Biochemist: The target is a DUF4440 domain-containing protein from Rhodobacterales: MTTEDTLWATEELFWTQGADSARAMTAKGAVFVFPYPVGILQGDRIWREDLVAQRWRSVEFSERCDSRERNIAVLAYRASALREGEPGYEAYCTSSYLNDDGTWLRIMHQQTPLTGSHPS

The starting binder is a 65-residue minibinder: MSELEKVEKKIKYQIARVNVYGRMLAMLMKEGKSEKTLSEAHEKLVEAAMKLRELRREERELKAQ

Predicted structure:
């Protein structure tokens, strides 16, 4: 099981697990960039209840790319995500992970929706 | 029981395991456990998720027959 395989599984869990699990694998100072109008969030603001109230039921990743330089890893992918009663959400995404002292933590995440997609 | 039914039962079981490990990790975080403890718990969650991914691939293959 490679580091990259582990991070890809961690990224899938990021979409489908509850906020507390996702937060445990995210650095305290992480920066997220969500589509307008949510925008740029850092730290504790990422985990506001109004932003994390509903989890994705499922996600599929395609067009995967990963790049690793020593203790930094970047995952880039196209996400196809579903929630009950909603049209599918499609976005190009990246997440960056930093390994400091043996633990990989997410330090950045961003989503760029495909035309017509809304994360509601 | 068909092969597909066996795989689907394993998927249901594995989804439950992923959810249990996810709640455990969340609980350990709220309790302020060490970074080492959280990392070890996360490894178990990842292992369960990877097994679930493998089973879903098997399911797709069986449905395509």
């Amino acid at each position: 099981m490679t580091t990259e395989d582990t991070l890809w599984a961690t990224e899938e869990l990021f979409w489908t697990q509850g906020a507390d699990s996702a937060r445990a694998m995210t650095a305290k100072g992480a920066v997220f960039v969500f589509p307008y109008p949510v925008g740029i969030l850092q730290g504790d603001r990422i985990w506001r209840e109004d932003l994390v109230a509903q989890r994705w039921r499922s996600v599929e990743f395609s067009e995967r790319c990963d790049s690793r330089e020593r203790n930094i890893a970047v995952l880039a992918y196209r996400a196809s995500a579903l929630r009950e009663g909603e049209p599918g959400y499609e976005a190009y995404c990246t997440s960056s992970y930093l390994n400091d002292d043996g633990t990989w933590l997410r330090i950045m995440h961003q989503q760029t929706p495909l035309t017509g997609s809304h994360p509601s | 029981m068909s092969e597909l039914e066996k795989v689907e039962k394993k998927i249901k079981y594995q989804i439950a395991r992923v959810n249990v490990y996810g709640r455990m990790l969340a609980m350990l975080m709220k309790e302020g456990k060490s970074e080492k403890t959280l990392s070890e718990a996360h490894e178990k969650l990842v292992e369960a998720a990877m097994k679930l991914r493998e089973l879903r691939r098997e399911e797709r293959e069986l449905k395509a027959q």

Where does it sit?

Structural biologist: Two binder helices cover a mostly helical target surface, with hydrophobic Leu13, Ala24 and Met25 among charged Glu12, Asp20 and Arg23. All structures and outcomes here are computed, and would need confirming by experiment.

Biochemist: The first candidate has Asn19His and Gly22Gln. Both original binder residues graze target Gln17, and Gly22 also brushes target Ser21.

Structural biologist: It ranks worse than the start and has no reliable placement. Glutamine may crowd position 22, but the two effects cannot be separated.

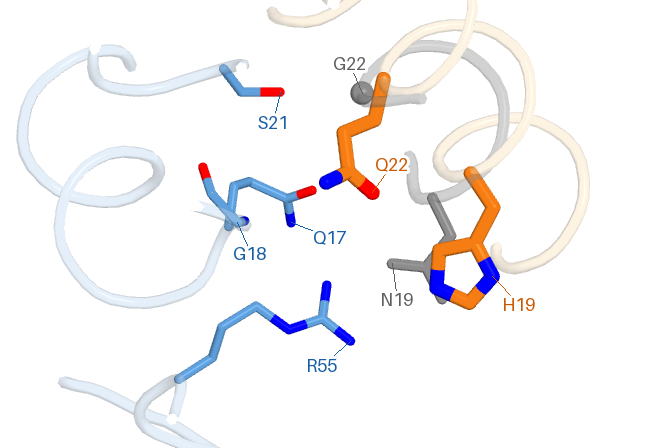
Gly22Gln and Asn19His near target Gln17, Gly18, Ser21 and Arg55, with old side chains gray, new ones orange and target residues blue. In every panel, a dashed line is a polar contact in that particular model; the text counts only contacts that most of the models share.

Biochemist: What about Ala26Leu, Lys30Arg, Leu45Pro and Arg53Glu? Ala26 and Leu45 rest against target Asp20 and Leu13 respectively, while Lys30 and Arg53 form salt bridges to target Asp20 and Glu12.

Structural biologist: The set is predicted to be strongly deleterious, and the pose is uncertain. Proline could disrupt the second helix, and glutamate could repel target Glu12.

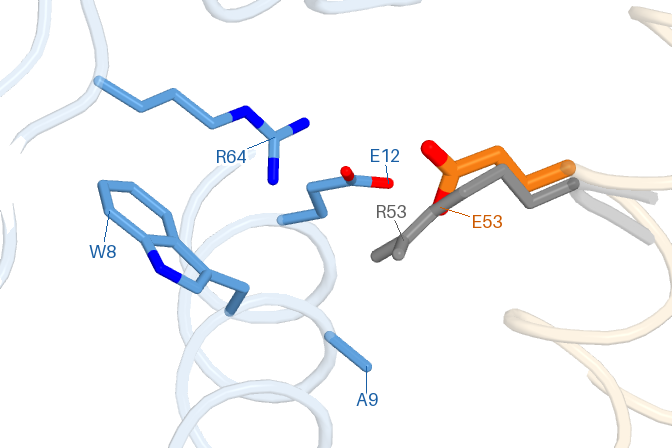
Arg53Glu overlaid on the earlier pose, near target Trp8, Ala9, Glu12 and Arg64.

Biochemist: And Ala26Val with Arg53Asn, again opposite target Asp20 and Glu12?

Structural biologist: That ranks worse, without a dependable pose. Valine adds bulk and asparagine cannot form a salt bridge; either might matter.

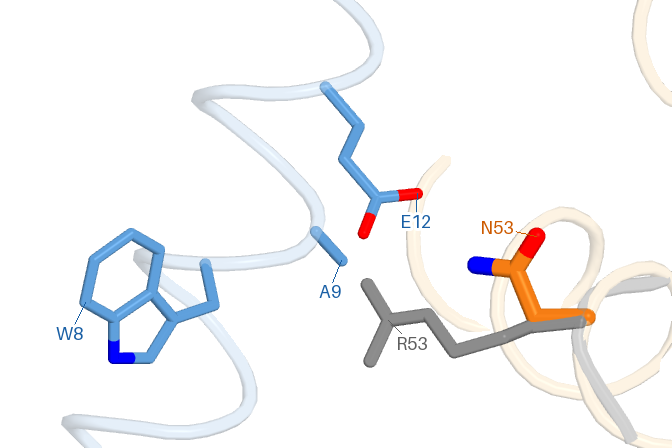
Arg53Asn overlaid on the earlier pose, near target Trp8, Ala9 and Glu12.

Biochemist: Next come Val18Thr, Asn19Thr, Lys30Tyr and Met50Ser. Val18 skims target Leu13 and Gln17, Asn19 skims that glutamine, Lys30 pairs with target Asp20, and Met50 lies against target Met1 and Asp5.

Structural biologist: Together they are predicted to be deleterious. The placement is unclear, though losing a positive charge and a hydrophobic side chain could both cost something.

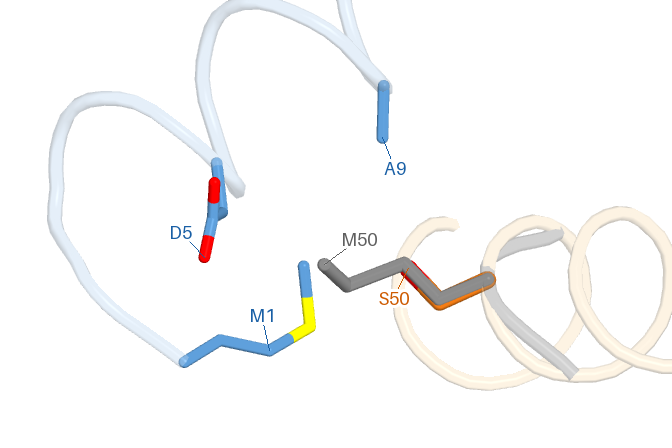
Met50Ser near target Met1, Asp5 and Ala9.

Biochemist: Suppose Ala26Gly accompanies Lys30Arg, where both original residues contact target Asp20.

Structural biologist: This ranks far better and becomes the best design so far. Arg30 keeps the salt bridge and also lies against Asp20, which Gly26 only brushes. Binder Leu25 gains contact with target Ser21, and binder Met29 with target Asp20. Removing a methyl group may let the helix settle closer, although arginine could contribute too.

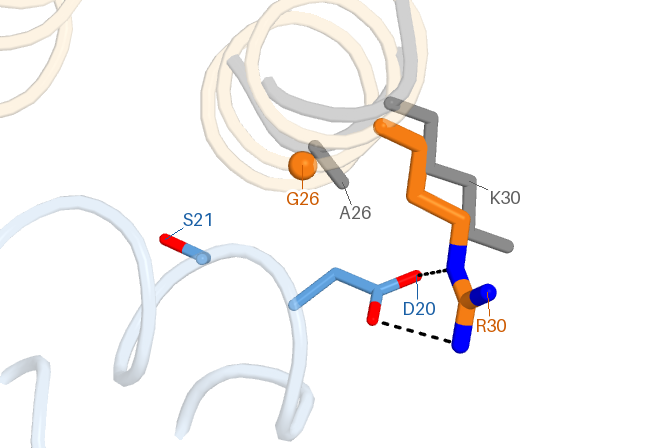
Ala26Gly and Lys30Arg beside target Asp20 and Ser21.

Biochemist: On that background, consider Gly22Thr, Glu35His, Met50Tyr and Arg60Tyr. Gly22 grazes target Gln17 and Ser21, Met50 now meets target Met1 and Ala9, and the others have no lasting contact.

Structural biologist: The candidate ranks far worse. Thr22 hydrogen-bonds to target Gln17, His35 reaches target Leu105, and Tyr50 exchanges target Ala9 for Asp5. Binder Arg30 fits less closely against target Asp20, so the additions may disturb the existing fit.

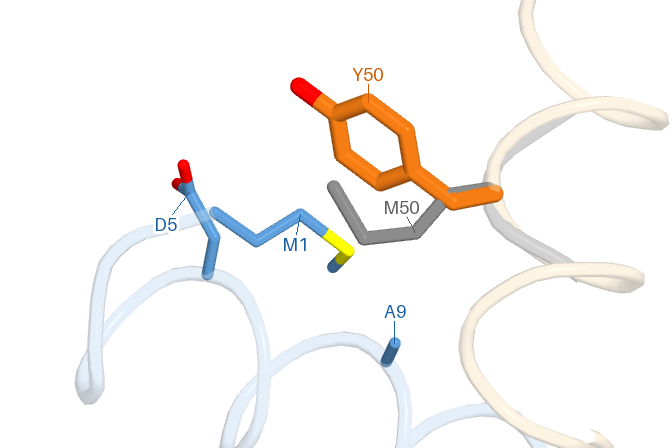
Model of Met50Tyr near target Met1, Asp5 and Ala9.

Biochemist: How do Val18Phe and Arg53Lys fare? Val18 lightly touches target Leu13 and Gln17; in this model, Arg53 is just near the like-charged target Arg64.

Structural biologist: They are predicted to be strongly deleterious. Phe18 presses against target Leu13, Gln17 and Ser21, and Lys53 meets target Ala9. The binder shifts, and its Met29 loses target Asp20 and Arg23. The bulky ring may be levering it aside.

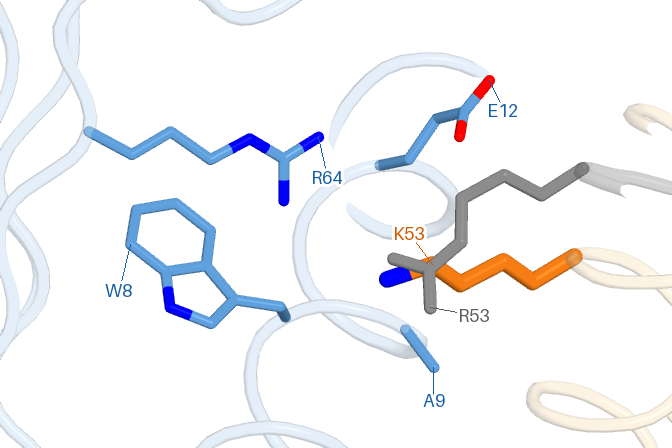
Arg53Lys near target Trp8, Ala9, Glu12 and Arg64.

Biochemist: What of Glu35Asn alone? That glutamate has no persistent target partner.

Structural biologist: It ranks better and is carried forward. Asn35 skims target Thr103 and Leu105, and binder Leu38 gains contact with target Ala24. Removing a negative charge near target Asp100 might help, but such light contacts leave the reason open.

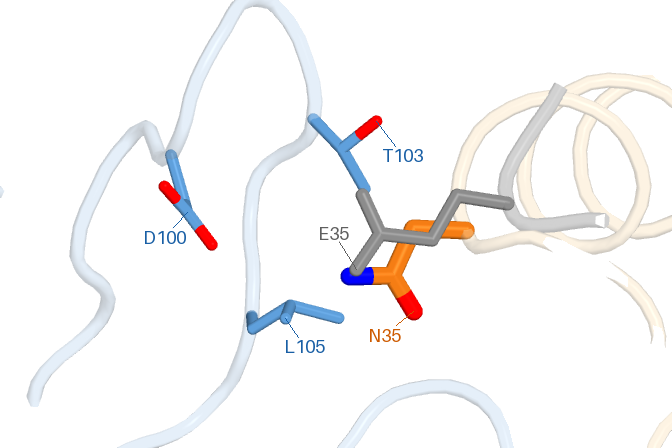
Glu35Asn near target Asp100, Thr103 and Leu105.

Biochemist: Now Val18Ala, Met29Lys, Arg30Ala and Leu38Met. Val18 grazes target Gln17, Met29 covers target Asp20, Arg23 and Ala24, Arg30 pairs with that aspartate, and Leu38 touches that alanine.

Structural biologist: The combination ranks far worse. Ala18 gains a backbone hydrogen bond to target Ser21, but Lys29 makes only glancing contacts, and positions 30 and 38 disengage. The pose shifts, separating binder His42 from target Thr10. Several anchors probably fail together.

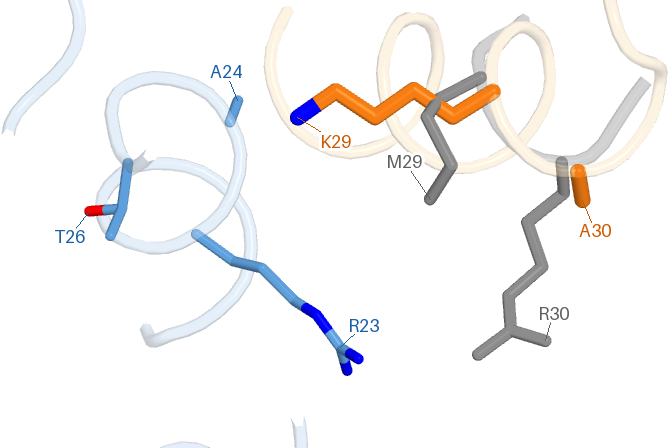
Met29Lys and Arg30Ala near target Arg23, Ala24 and Thr26, with the old binder overlaid on the new pose.

Biochemist: And Gly22Ser by itself, where glycine just brushes target Gln17 and Ser21?

Structural biologist: It is predicted to be roughly neutral and is not kept. Serine hydrogen-bonds to both, perhaps only repaying the cost of taking polar groups out of water.

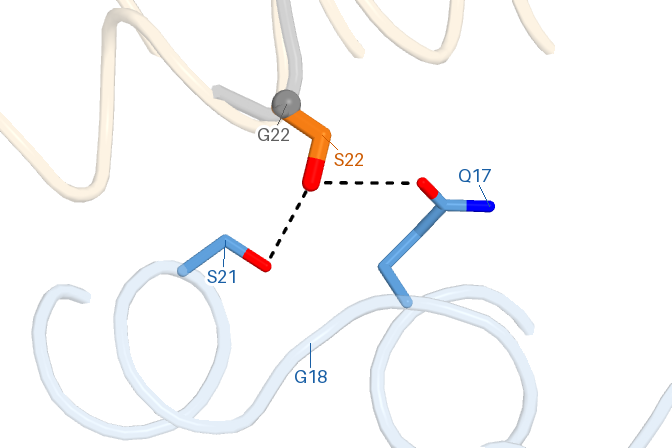
Gly22Ser beside target Gln17, Gly18 and Ser21.

Biochemist: Then Gly26Asn with Met50Phe? Gly26 skims target Asp20 and Ser21, while Met50 rests against target Met1 and Ala9.

Structural biologist: This pair ranks far worse, with no trustworthy pose. Either replacement could be too bulky for its place.

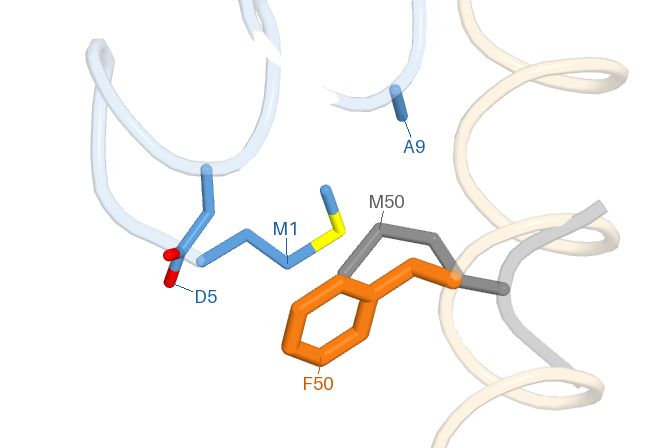
Met50Phe near target Met1, Asp5 and Ala9.

Biochemist: Take Arg30His, Leu38Val, Ser39Glu and Leu45Phe. The original residues contact target Asp20, Ala24, Thr103 and Leu13, respectively.

Structural biologist: A strongly deleterious effect is predicted, and the binder cannot be placed reliably. Mostly uncharged histidine would be a poor salt-bridge partner, though any of the four could be responsible.

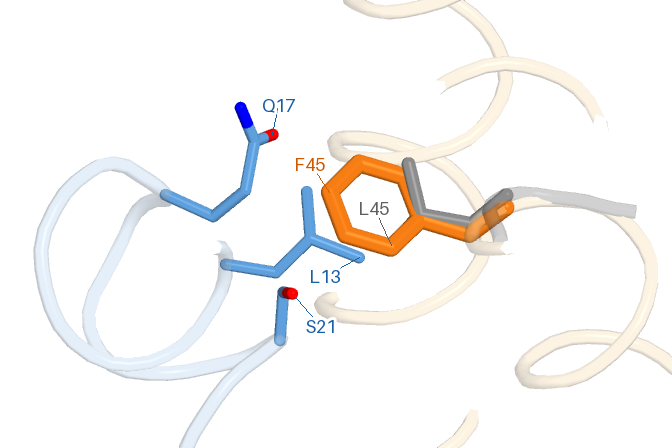
Leu45Phe overlaid on the earlier pose, near target Leu13, Gln17 and Ser21.

Biochemist: What if Gly22Ser joins Lys36Gln, Met50Ile and Arg53Lys? Gly22 grazes target Gln17 and Ser21, and Lys36 grazes target Thr103. Met50 touches target Met1 and Ala9, and Arg53 here pairs with target Glu12.

Structural biologist: This ranks better, and all four enter the best design so far. Ser22 makes its hydrogen bonds, Gln36 has no lasting contact, and Ile50 and Lys53 keep their predecessors' partners. Serine alone was neutral, so the gain probably involves the others, though contacts don't reveal how. Lysine's acceptance here also points toward Val18Phe as the earlier problem.

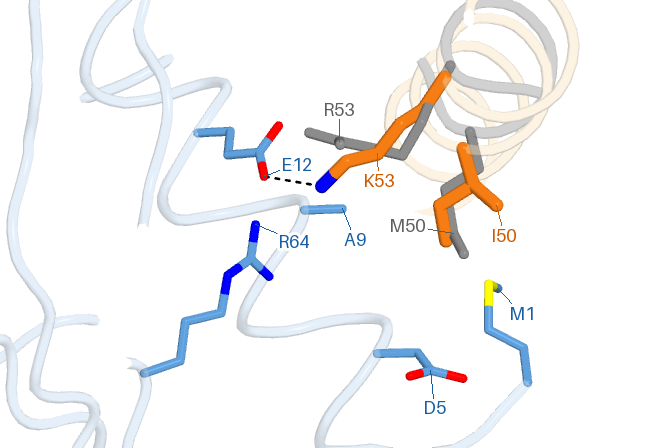
Met50Ile and Arg53Lys near target Met1, Asp5, Ala9, Glu12 and Arg64.

Biochemist: How about Leu25Phe and Leu45Lys? Leu25 nestles against target Ser21, Ala24 and Met25, and Leu45 against target Leu13.

Structural biologist: They rank far worse and leave the pose unresolved. A larger ring and a charge may each be unwelcome in this hydrophobic center.

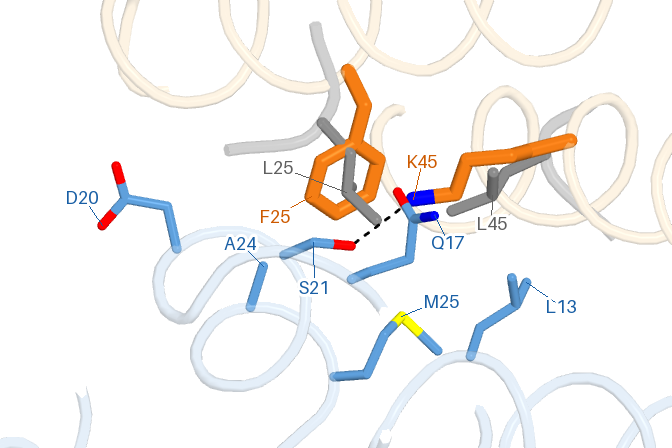
Leu25Phe and Leu45Lys near target Leu13, Gln17, Asp20, Ser21, Ala24 and Met25.

Biochemist: And Ser22Leu, replacing the serine that hydrogen-bonds to target Gln17 and Ser21?

Structural biologist: It is predicted to be strongly deleterious. Leucine touches Gln17 but makes neither bond, and binder Arg30 and Leu38 lose close contact with target Asp20 and Ala24. Since glycine manages without those bonds, size is the likelier trouble.

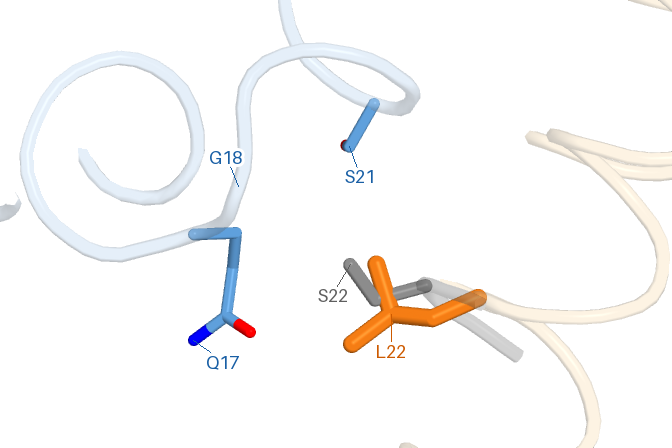
Ser22Leu beside target Gln17, Gly18 and Ser21.

Biochemist: What does Met29Tyr do? The methionine spans target Asp20, Arg23 and Ala24.

Structural biologist: It ranks about the same, so methionine stays. Tyrosine hydrogen-bonds to target Arg23 but gives up Asp20, and binder Leu38 loses target Ala24. Gains and losses may cancel.

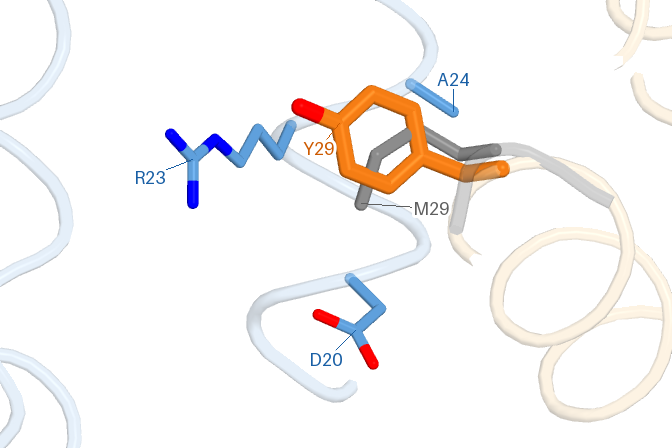
Met29Tyr near target Asp20, Arg23 and Ala24.

Biochemist: And Gly26His, where glycine lightly touches target Asp20 and Ser21?

Structural biologist: That candidate ranks far worse. Histidine hydrogen-bonds to Asp20, but binder Ser22 loses its bond to target Ser21, and binder Arg30 fits less snugly against Asp20. The ring probably holds the helix away, consistent with the poorer candidates carrying leucine, valine or asparagine here.

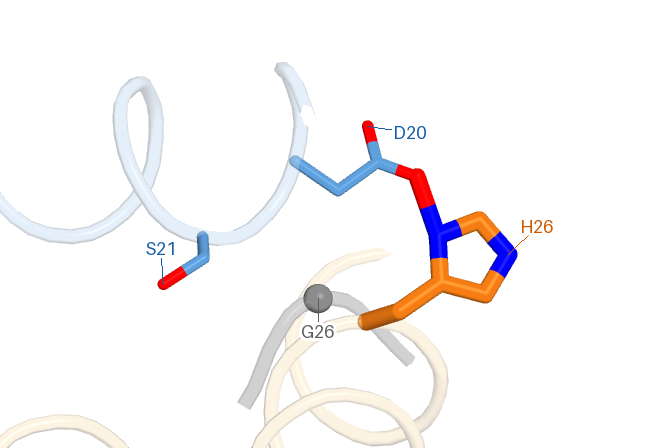
Gly26His beside target Asp20 and Ser21.

Biochemist: Which design is best overall?

Structural biologist: The one carrying Gly22Ser, Ala26Gly, Lys30Arg, Glu35Asn, Lys36Gln, Met50Ile and Arg53Lys. It ranks far better than the start, with a confidently predicted interface: MSELEKVEKKIKYQIARVNVYSRMLGMLMREGKSNQTLSEAHEKLVEAAIKLKELRREERELKAQ

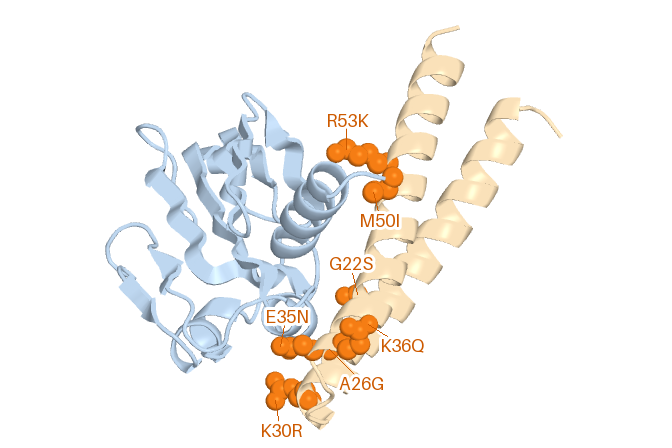
The final complex, with the target pale blue, the binder pale orange and side chains that differ from the start as orange spheres.

Biochemist: So what does this target want?

Structural biologist: The predictions favor a hydrophobic center: binder Leu25 and Leu38 at target Ala24, Leu45 and Ala49 at target Leu13, Val46 and Ile50 at target Met1, and methionine or tyrosine at 29 against target Arg23. Binder His42 hydrogen-bonds to target Thr10, while positive side chains at binder 30 and 53 pair with target Asp20 and Glu12. Many of these were changed only in groups, or never, so their individual importance is uncertain.

Small residues are favored where the first helix approaches the target, glycine or serine at 22 and glycine at 26, and asparagine is preferred to glutamate at 35. The predictions argue against bulk at 22 and 26, even when it adds a hydrogen bond, and more tentatively against rings at 18 and 50, charge or proline at 45, and giving up either salt bridge.